Student: The target is the RNA polymerase sigma factor SigI: MSANQMTLGGAFNIPLENNISQVQQGNEILRNSIIESYKPFIKKVVSKVCNRFIDQTMDEFSVGLVAFNEAINQYQNGQGSKFLTFADMVIRRRIIDFIRKESRQVRHIYLDQTKPSDENTMEESFIEQQAAIDHYEEQRRIQERTEQIESYRALLLDYGITFDVLSKHCPKHADARENAKVSAKLLVEHKELVAYLKKKKQLPIKDLLQFVSCSRKTIERNRKYIIALALIYIGGFSALRSYIEPEMETVQ
The starting nanobody is: DVQLQESGGGSVQAGGSLTLSCTASGLYGRYYDMGWYRQAPGKERELIATITSDGTINYKDSVQGRFIITRDNTGDNTKSTVTLQMNRLKPEDTAVYYCNTRNDLTGRNTWGQGTRVTVSS

This is the structural model for those sequences.
Amino acid sequence: MSANQMTLGGAFNIPLENNISQVQQGNEILRNSIIESYKPFIKKVVSKVCNRFIDQTMDEFSVGLVAFNEAINQYQNGQGSKFLTFADMVIRRRIIDFIRKESRQVRHIYLDQTKPSDENTMEESFIEQQAAIDHYEEQRRIQERTEQIESYRALLLDYGITFDVLSKHCPKHADARENAKVSAKLLVEHKELVAYLKKKKQLPIKDLLQFVSCSRKTIERNRKYIIALALIYIGGFSALRSYIEPEMETVQ
Amino acid sequence: DVQLQESGGGSVQAGGSLTLSCTASGLYGRYYDMGWYRQAPGKERELIATITSDGTINYKDSVQGRFIITRDNTGDNTKSTVTLQMNRLKPEDTAVYYCNTRNDLTGRNTWGQGTRVTVSS
Repeated sequence: MSANQMTLGGAFNIPLENNISQVQQGNEILRNSIIESYKPFIKKVVSKVCNRFIDQTMDEFSVGLVAFNEAINQYQNGQGSKFLTFADMVIRRRIIDFIRKESRQVRHIYLDQTKPSDENTMEESFIEQQAAIDHYEEQRRIQERTEQIESYRALLLDYGITFDVLSKHCPKHADARENAKVSAKLLVEHKELVAYLKKKKQLPIKDLLQFVSCSRKTIERNRKYIIALALIYIGGFSALRSYIEPEMETVQ
Repeated sequence: DVQLQESGGGSVQAGGSLTLSCTASGLYGRYYDMGWYRQAPGKERELIATITSDGTINYKDSVQGRFIITRDNTGDNTKSTVTLQMNRLKPEDTAVYYCNTRNDLTGRNTWGQGTRVTVSS
């Protein structure tokens, strides 16, 4: 959630923070009213983190409710951030922690459950829970990859590079791809070369040649591919590495 | 994926010291700017100390001279560890402290889970 204030119906026009202060002072009737009024907000935040529809019967929603209530308790009125911005952060962190913890716990419990034979319904329930958790994990992985692709595409444009150019100019032979990978890694190991790349949006060919074992012509021919690899490394696009480094990256 | 693992924190009396540690792992974490933010309940998250990938250090005025940020890139090129030594702690330093990495190429921030620091009078 960005730092910008979120709007939820007509209640968005009234500073919520005064009501939060009254709740912190012990007004439990107001606490329950606020929680009920903001269930759509909680559901929206939880759904965004889970990347799926969330209804009020799901465990993820309950975790979100507890997190929202904790945000009410922890919020310090008048100190800069709006309550909903703070609550969004608290909810998101608790949901991410819940999903990670449940994935490990369910997998462990499933292994222990291979012994009971009289509980077919319970065994089927554990299998369905694991499948749902595997689905959540796959959806999160897909979303992360998609976000990285869009960010990488935008970054490459700053360097005058498109995916079309990369796919057409990727070295065809594994030896040439490996040489370009070595050149990119040598570049990213030297702070001055990386600084030049970031500032000029161009390879520091003269200085890079002092570290590589290939010719200037080779570096110039592969310069866009070398830049693209370097940007994956220093931009932190780990999910994209195998996409731009075919086959050689998957060797054990 | 840059992954952050935070440690340190806890409770201490005013005037005491604590050390926070944060390890960033993933591809080329040592080229990220790293820093520490803190957030007291009800307040905006505030930047308190940064160390850039090239070693430039900046402190918020309120912690200058009391907090020391250091960065250790030894060993694996894909990891970087930042330490925040917090000295002469005051009650107003009570907050949840977050490690942050910022990639200046993408504008992307990665946040740690937060480490609670409580300074009692």

Tutor: Every structure and binding outcome here is a prediction from modeled complexes, not a measurement.

Student: Numbering each chain sequentially, the binder's CDR3 has Thr106 resting against the target's Phe237, and Arg108 hydrogen-bonding to the backbone of Gly235 and Gly236. Might the Thr106→Ser/Arg108→Met variant be expected to bind more poorly?

Tutor: No; it should bind better, and it becomes the incumbent. In a shifted pose, Ser106 keeps Phe237 and hydrogen-bonds to the Gly235 backbone, while its own backbone bonds to the target's Ser151. Met108 lies against Gln148 and Gly236, and the binder's Leu105 gains contact with Gly235. A smaller hydroxyl side chain and an uncharged neighbor may let the loop settle more snugly, though neither mutation can be credited alone.

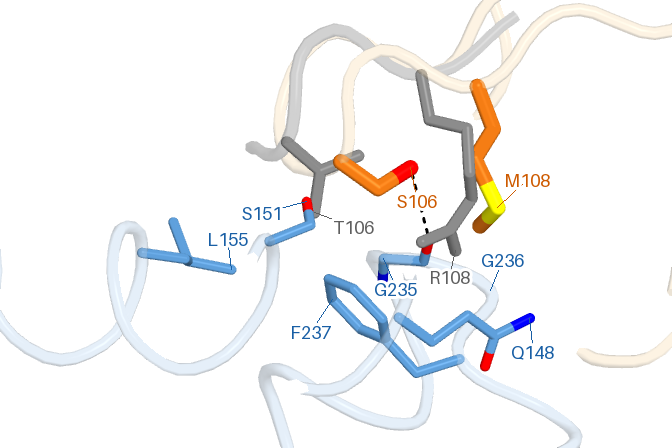
Thr106→Ser/Arg108→Met near the target's Gln148, Ser151, Gly235 and Phe237, with old side chains gray, new ones orange and target residues blue. These views use one predicted model apiece and draw its polar contacts as dashes; the description keeps to bonds found in a majority of the models.

Student: Also in CDR3, Asn103 hydrogen-bonds to the backbone of the target's Ile234 and touches Gly235, while Asp104 forms a salt bridge with Lys198. In what direction, if any, would Asn103→Phe/Asp104→Asn move binding?

Tutor: Sharply downward, by prediction, with no reliable bound pose. Phenylalanine's side chain cannot make the hydrogen bond, and asparagine lacks the charge for a salt bridge. Either loss could be responsible.

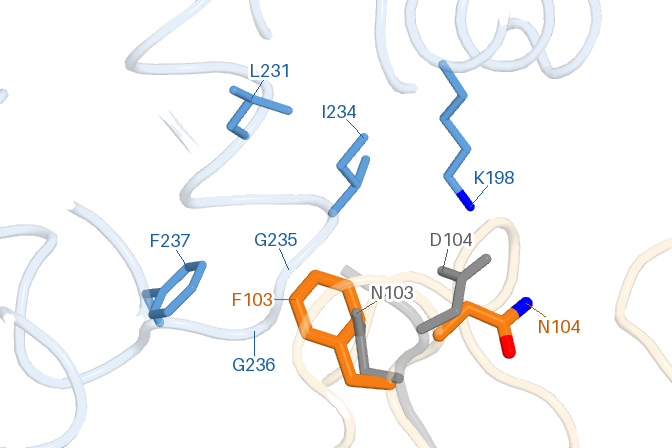
Asn103→Phe/Asp104→Asn laid onto the incumbent's pose, near the target's Lys198, Ile234 and Gly235.

Student: Tyr31, in CDR1, hydrogen-bonds to the backbone of the target's Val188 and nestles against Val188, Lys191, Val194 and Ile234. Could Tyr31→Asp weaken the interaction?

Tutor: Yes, it is predicted to, so the incumbent stays. The pose moves and Asp31 forms a salt bridge with Lys198, but the binder's Asp104 loses its own. Framework Asn77 picks up Val188 and Lys191, while the binder's Asp1 and Leu27 lose Ser238 and Arg241. A relocated salt bridge probably cannot repay the loss of a ring covering a largely nonpolar patch.

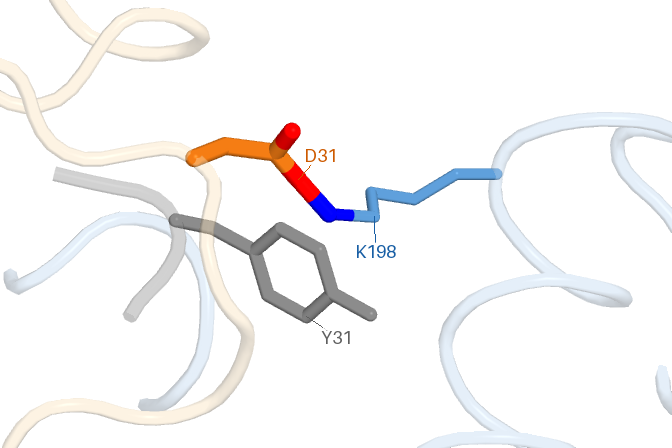
Tyr31→Asp beside the target's Lys198, with the old binder laid onto the new pose.

Student: Leu27, in CDR1, leans on the target's Arg241. Is there any binding benefit from Leu27→Gln?

Tutor: Yes, a predicted benefit, and this variant is the new incumbent. The pose adjusts and Gln27 hydrogen-bonds to Arg241. A polar amide plausibly suits that charged neighbor better than a hydrocarbon does.

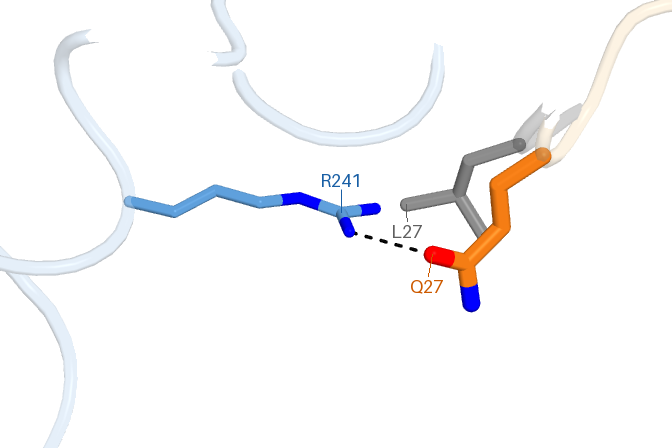
Leu27→Gln beside the target's Arg241, with the old binder laid onto the new pose.

Student: Tyr31 still has its hydrogen bond to Val188 and its contacts with Lys191, Val194 and Ile234. Might Tyr31→Asn be expected to bind the target more poorly?

Tutor: Yes, poorer binding is expected. The binder shifts, and Asn31 only grazes Val194, Lys198 and Ile234. Since a neutral replacement also falls short, aspartate's charge is unlikely to be the whole problem. Both seem too short and polar to replace the ring.

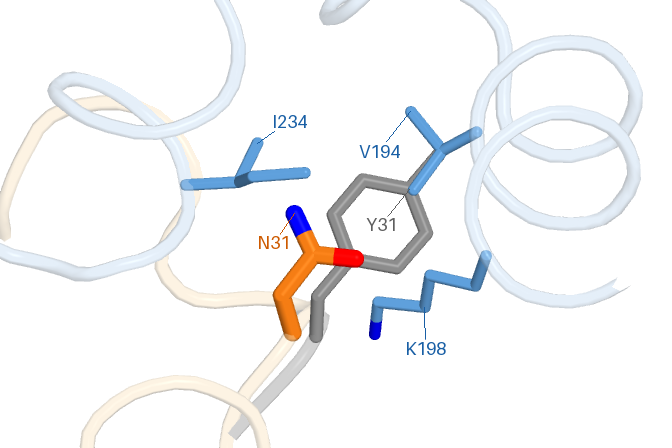
Tyr31→Asn near the target's Val194, Lys198 and Ile234, with the old binder laid onto the new pose.

Student: CDR1's Tyr28 sits against the target's Val188 and Tyr233, and CDR3's Leu105 against Leu155, Lys198, Ile234 and Gly235. Which way, if at all, would Tyr28→Leu/Leu105→Val move binding?

Tutor: Downward, the prediction says. In the altered pose, Leu28 keeps Tyr233 but loses Val188, and the binder's Tyr31 loses Lys191. Val105 keeps all of leucine's partners. Two smaller side chains may fill the interface less well, but their effects cannot be separated.

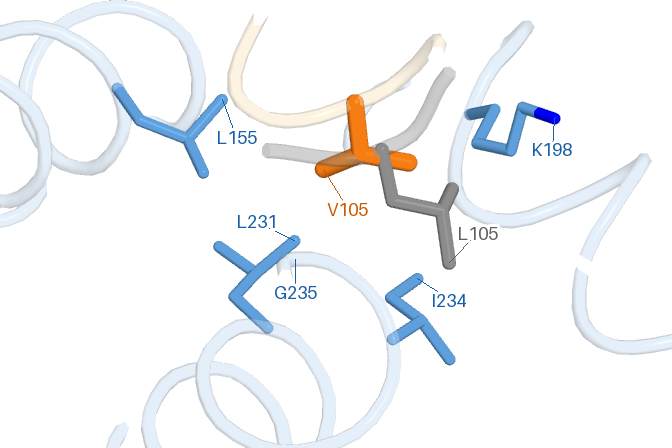
Leu105→Val among the target's Leu155, Lys198, Ile234 and Gly235, with the old binder laid onto the new pose.

Student: Tyr31 covers the patch around the target's Val188 and Val194, and Leu105 touches Leu155, Lys198, Ile234 and Gly235. Could Tyr31→Glu/Leu105→Trp weaken the interaction?

Tutor: Yes, the model suggests it does. The pose changes and Glu31 retains only Ile234. Trp105 reaches Val194, Leu197 and Leu231 and keeps Lys198 and Ile234, but gives up Leu155 and Gly235. Losing Tyr31 could explain the decline, as before, so tryptophan's own effect remains unknown.

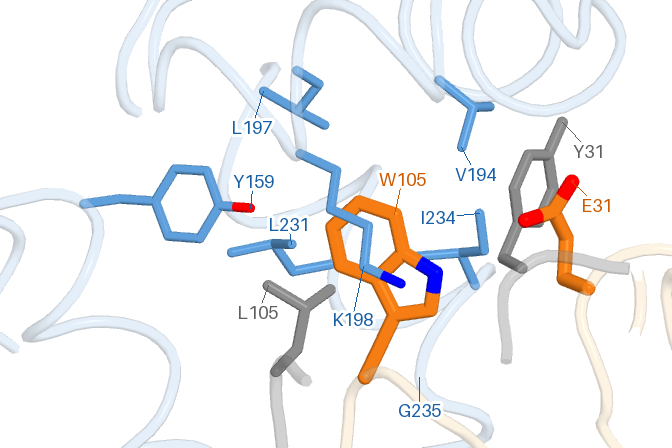
Tyr31→Glu/Leu105→Trp near the target's Val194, Leu197, Lys198, Leu231 and Ile234.

Student: Tyr32, in CDR1, just brushes the target's Ile234, Gly235 and Gly236, while Leu105 lies between Leu155, Lys198, Ile234 and Gly235. Any binding benefit from Tyr32→Asn/Leu105→Lys?

Tutor: None. It's a severe predicted liability, and no convincing complex emerges. Lysine would put a positive charge on a mostly nonpolar surface beside the target's Lys198. That makes it the likelier culprit, although Asn32 may contribute.

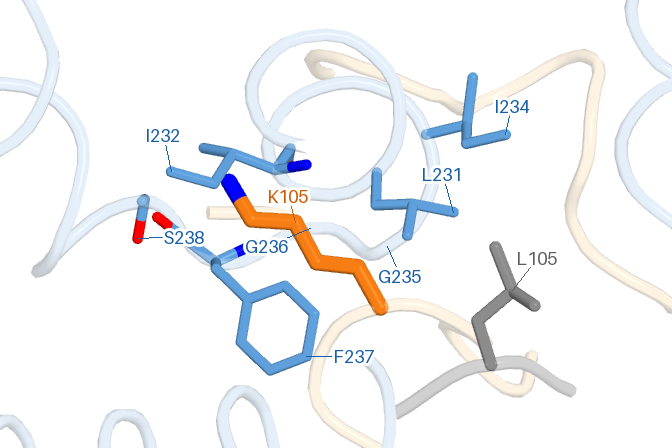
Leu105→Lys laid onto the incumbent's pose, near the target's Leu231, Ile234 and Gly235.

Student: Asp104 makes the salt bridge to the target's Lys198. Might Asp104→Tyr be expected to bind more poorly?

Tutor: Yes, far poorer binding is expected, without a dependable pose. This mutation comes alone, so it shows that position 104 matters. Tyrosine is bulky and uncharged, and presumably cannot stand in for a carboxylate facing lysine.

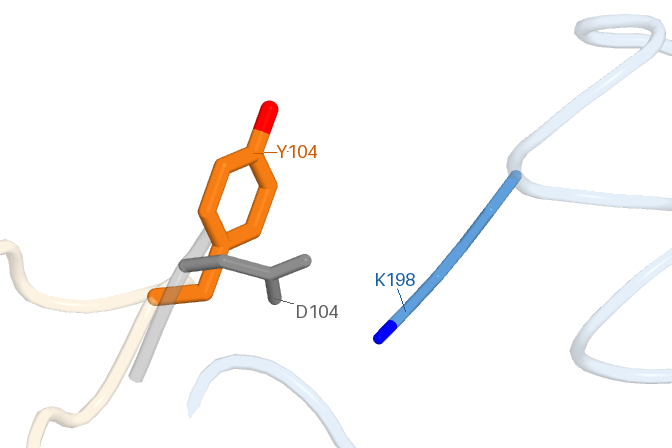
Asp104→Tyr laid onto the incumbent's pose, beside the target's Lys198.

Student: Thr110, in CDR3, has no consistent contact with the target. In what direction, if any, would Thr110→Ser move binding?

Tutor: No clear direction; predicted binding stays about level, and the incumbent keeps its place. The pose shifts, but Ser110 finds no lasting partner either. Dropping a methyl group outside the contact surface probably changes little.

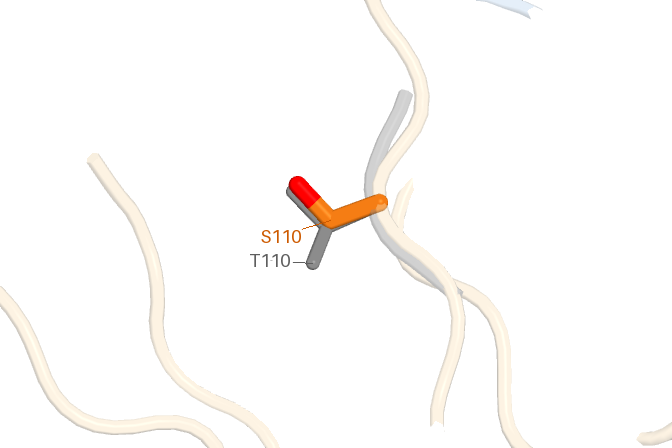
Thr110→Ser, with the old binder laid onto the new pose and no target residue close enough to draw.

Student: Ser106 hydrogen-bonds to the backbone of the target's Gly235 and touches Phe237. Could Ser106→Asp weaken the interaction?

Tutor: Yes, it likely weakens it greatly, as the model finds no trustworthy pose. Serine and the original threonine both offer a neutral hydroxyl. Aspartate would bring a negative charge against an aromatic ring and a backbone carbonyl, and its side chain cannot normally donate a hydrogen bond.

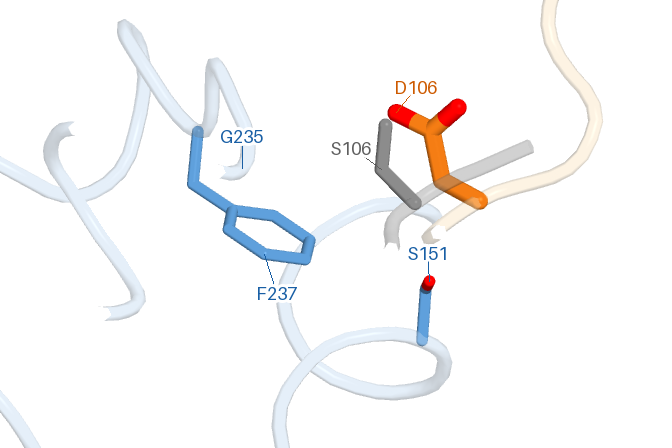
Ser106→Asp laid onto the incumbent's pose, near the target's Ser151, Gly235 and Phe237.

Student: Tyr32 makes only glancing contact with the target's Ile234, Gly235 and Gly236. Is there any binding benefit from Tyr32→Leu?

Tutor: Yes, a benefit is predicted, making this the incumbent. Yet Leu32 has no persistent target contact, and the binder's Gln27 loses its hydrogen bond to Arg241 as the pose shifts. The contacts don't explain the gain. Leucine might let the loops sit more comfortably, but that is conjecture.

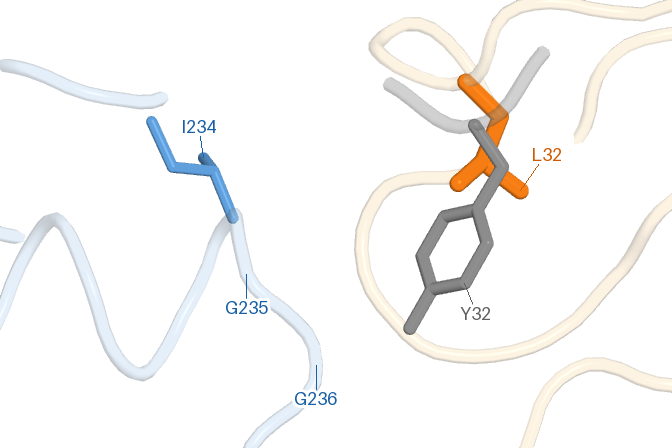
Tyr32→Leu near the target's Ile234, Gly235 and Gly236.

Student: Leu105 still meets the target's Leu155, Lys198, Ile234 and Gly235. Might Leu105→Ile be expected to bind more poorly?

Tutor: Yes, weaker binding is expected. Ile105 has the same partners, though the pose moves: the binder's Ser106 gains packing against Gly235 and its Arg30 loses Lys191. Those changes offer no clear explanation. Isoleucine, like the earlier valine, branches next to the backbone, which may fit this loop less well.

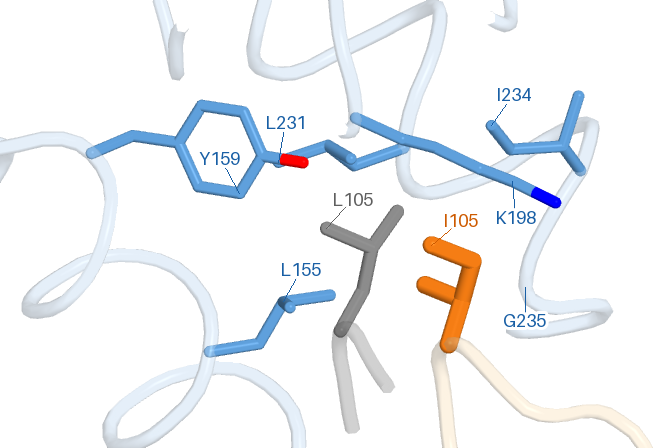
Leu105→Ile among the target's Leu155, Lys198, Ile234 and Gly235.

Student: Asp104 remains paired with the target's Lys198. Which way, if at all, would Asp104→Leu move binding?

Tutor: Steeply downward in the prediction, with no credible bound arrangement. Leucine is much closer to aspartate in size than tyrosine is, so bulk alone is an unlikely explanation. All the replacements tried here lack the negative charge, which points to the salt bridge.

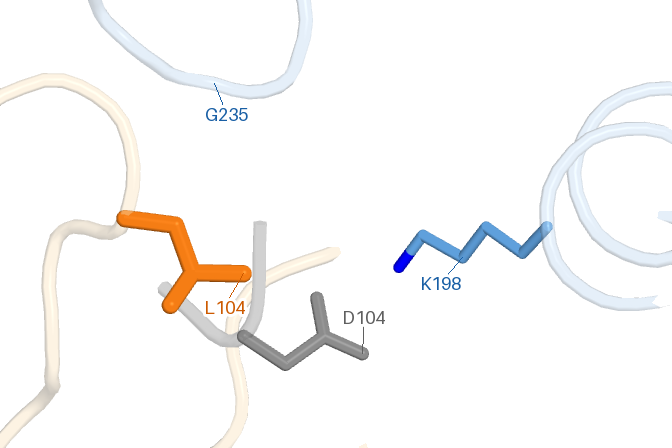
Asp104→Leu laid onto the incumbent's pose, near the target's Lys198 and Gly235.

Student: Asn103 hydrogen-bonds to the backbone of the target's Ile234 and Gly235, and sits against Gly235. Could Asn103→Leu weaken the interaction?

Tutor: Yes, it is expected to weaken it drastically, and no well-defined pose remains. Leucine roughly matches asparagine's shape but, like phenylalanine, has no amide. The target's backbone groups would probably be covered without a hydrogen-bond partner.

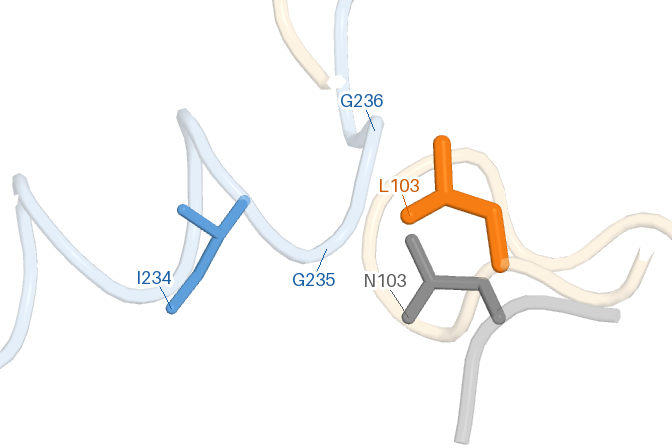
Asn103→Leu laid onto the incumbent's pose, near the target's Ile234, Gly235 and Gly236.

Student: Which design comes out best overall?

Tutor: The one carrying Leu27→Gln/Tyr32→Leu/Thr106→Ser/Arg108→Met. It is predicted to bind far better than the starting nanobody, with a confidently modeled interface.
Its sequence is: DVQLQESGGGSVQAGGSLTLSCTASGQYGRYLDMGWYRQAPGKERELIATITSDGTINYKDSVQGRFIITRDNTGDNTKSTVTLQMNRLKPEDTAVYYCNTRNDLSGMNTWGQGTRVTVSS

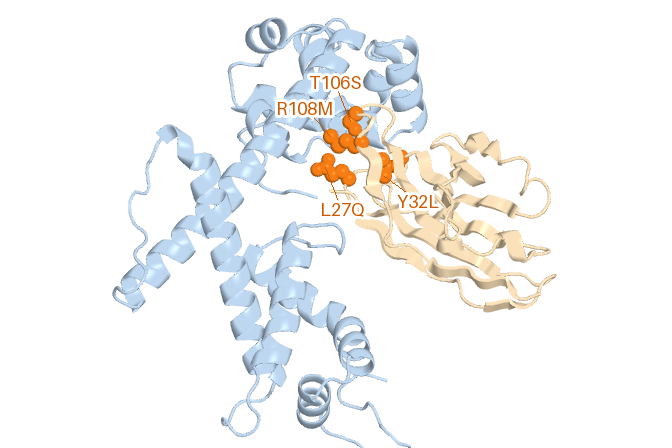
The whole final complex, with the target pale blue, the binder pale orange and the side chains that differ from the start as orange spheres.

Student: So what does this target want from a binder?

Tutor: The predictions favor a CDR3 that pairs polar anchors with a nonpolar center. That means an amide at 103 for the backbone of the target's Ile234 and Gly235, a carboxylate at 104 for Lys198, and leucine at 105 against Leu155 and Ile234. They favor a small, neutral hydroxyl at 106 beside Gly235 and Phe237, tested together with methionine at 108, which ends up against Gln148 and Phe237.

In CDR1, they favor tyrosine at 31, covering the target's Val188, Val194 and Ile234 while bonding to the Val188 backbone. Tyr28, against Val188 and Tyr233, seems worth keeping, though it is never changed alone. Gln27 and Leu32 each help, although neither has a steady target contact in the final model.

They disfavor hydrophobic replacements at 103 or 104, short polar side chains at 31, aspartate at 106, and isoleucine or probably lysine at 105.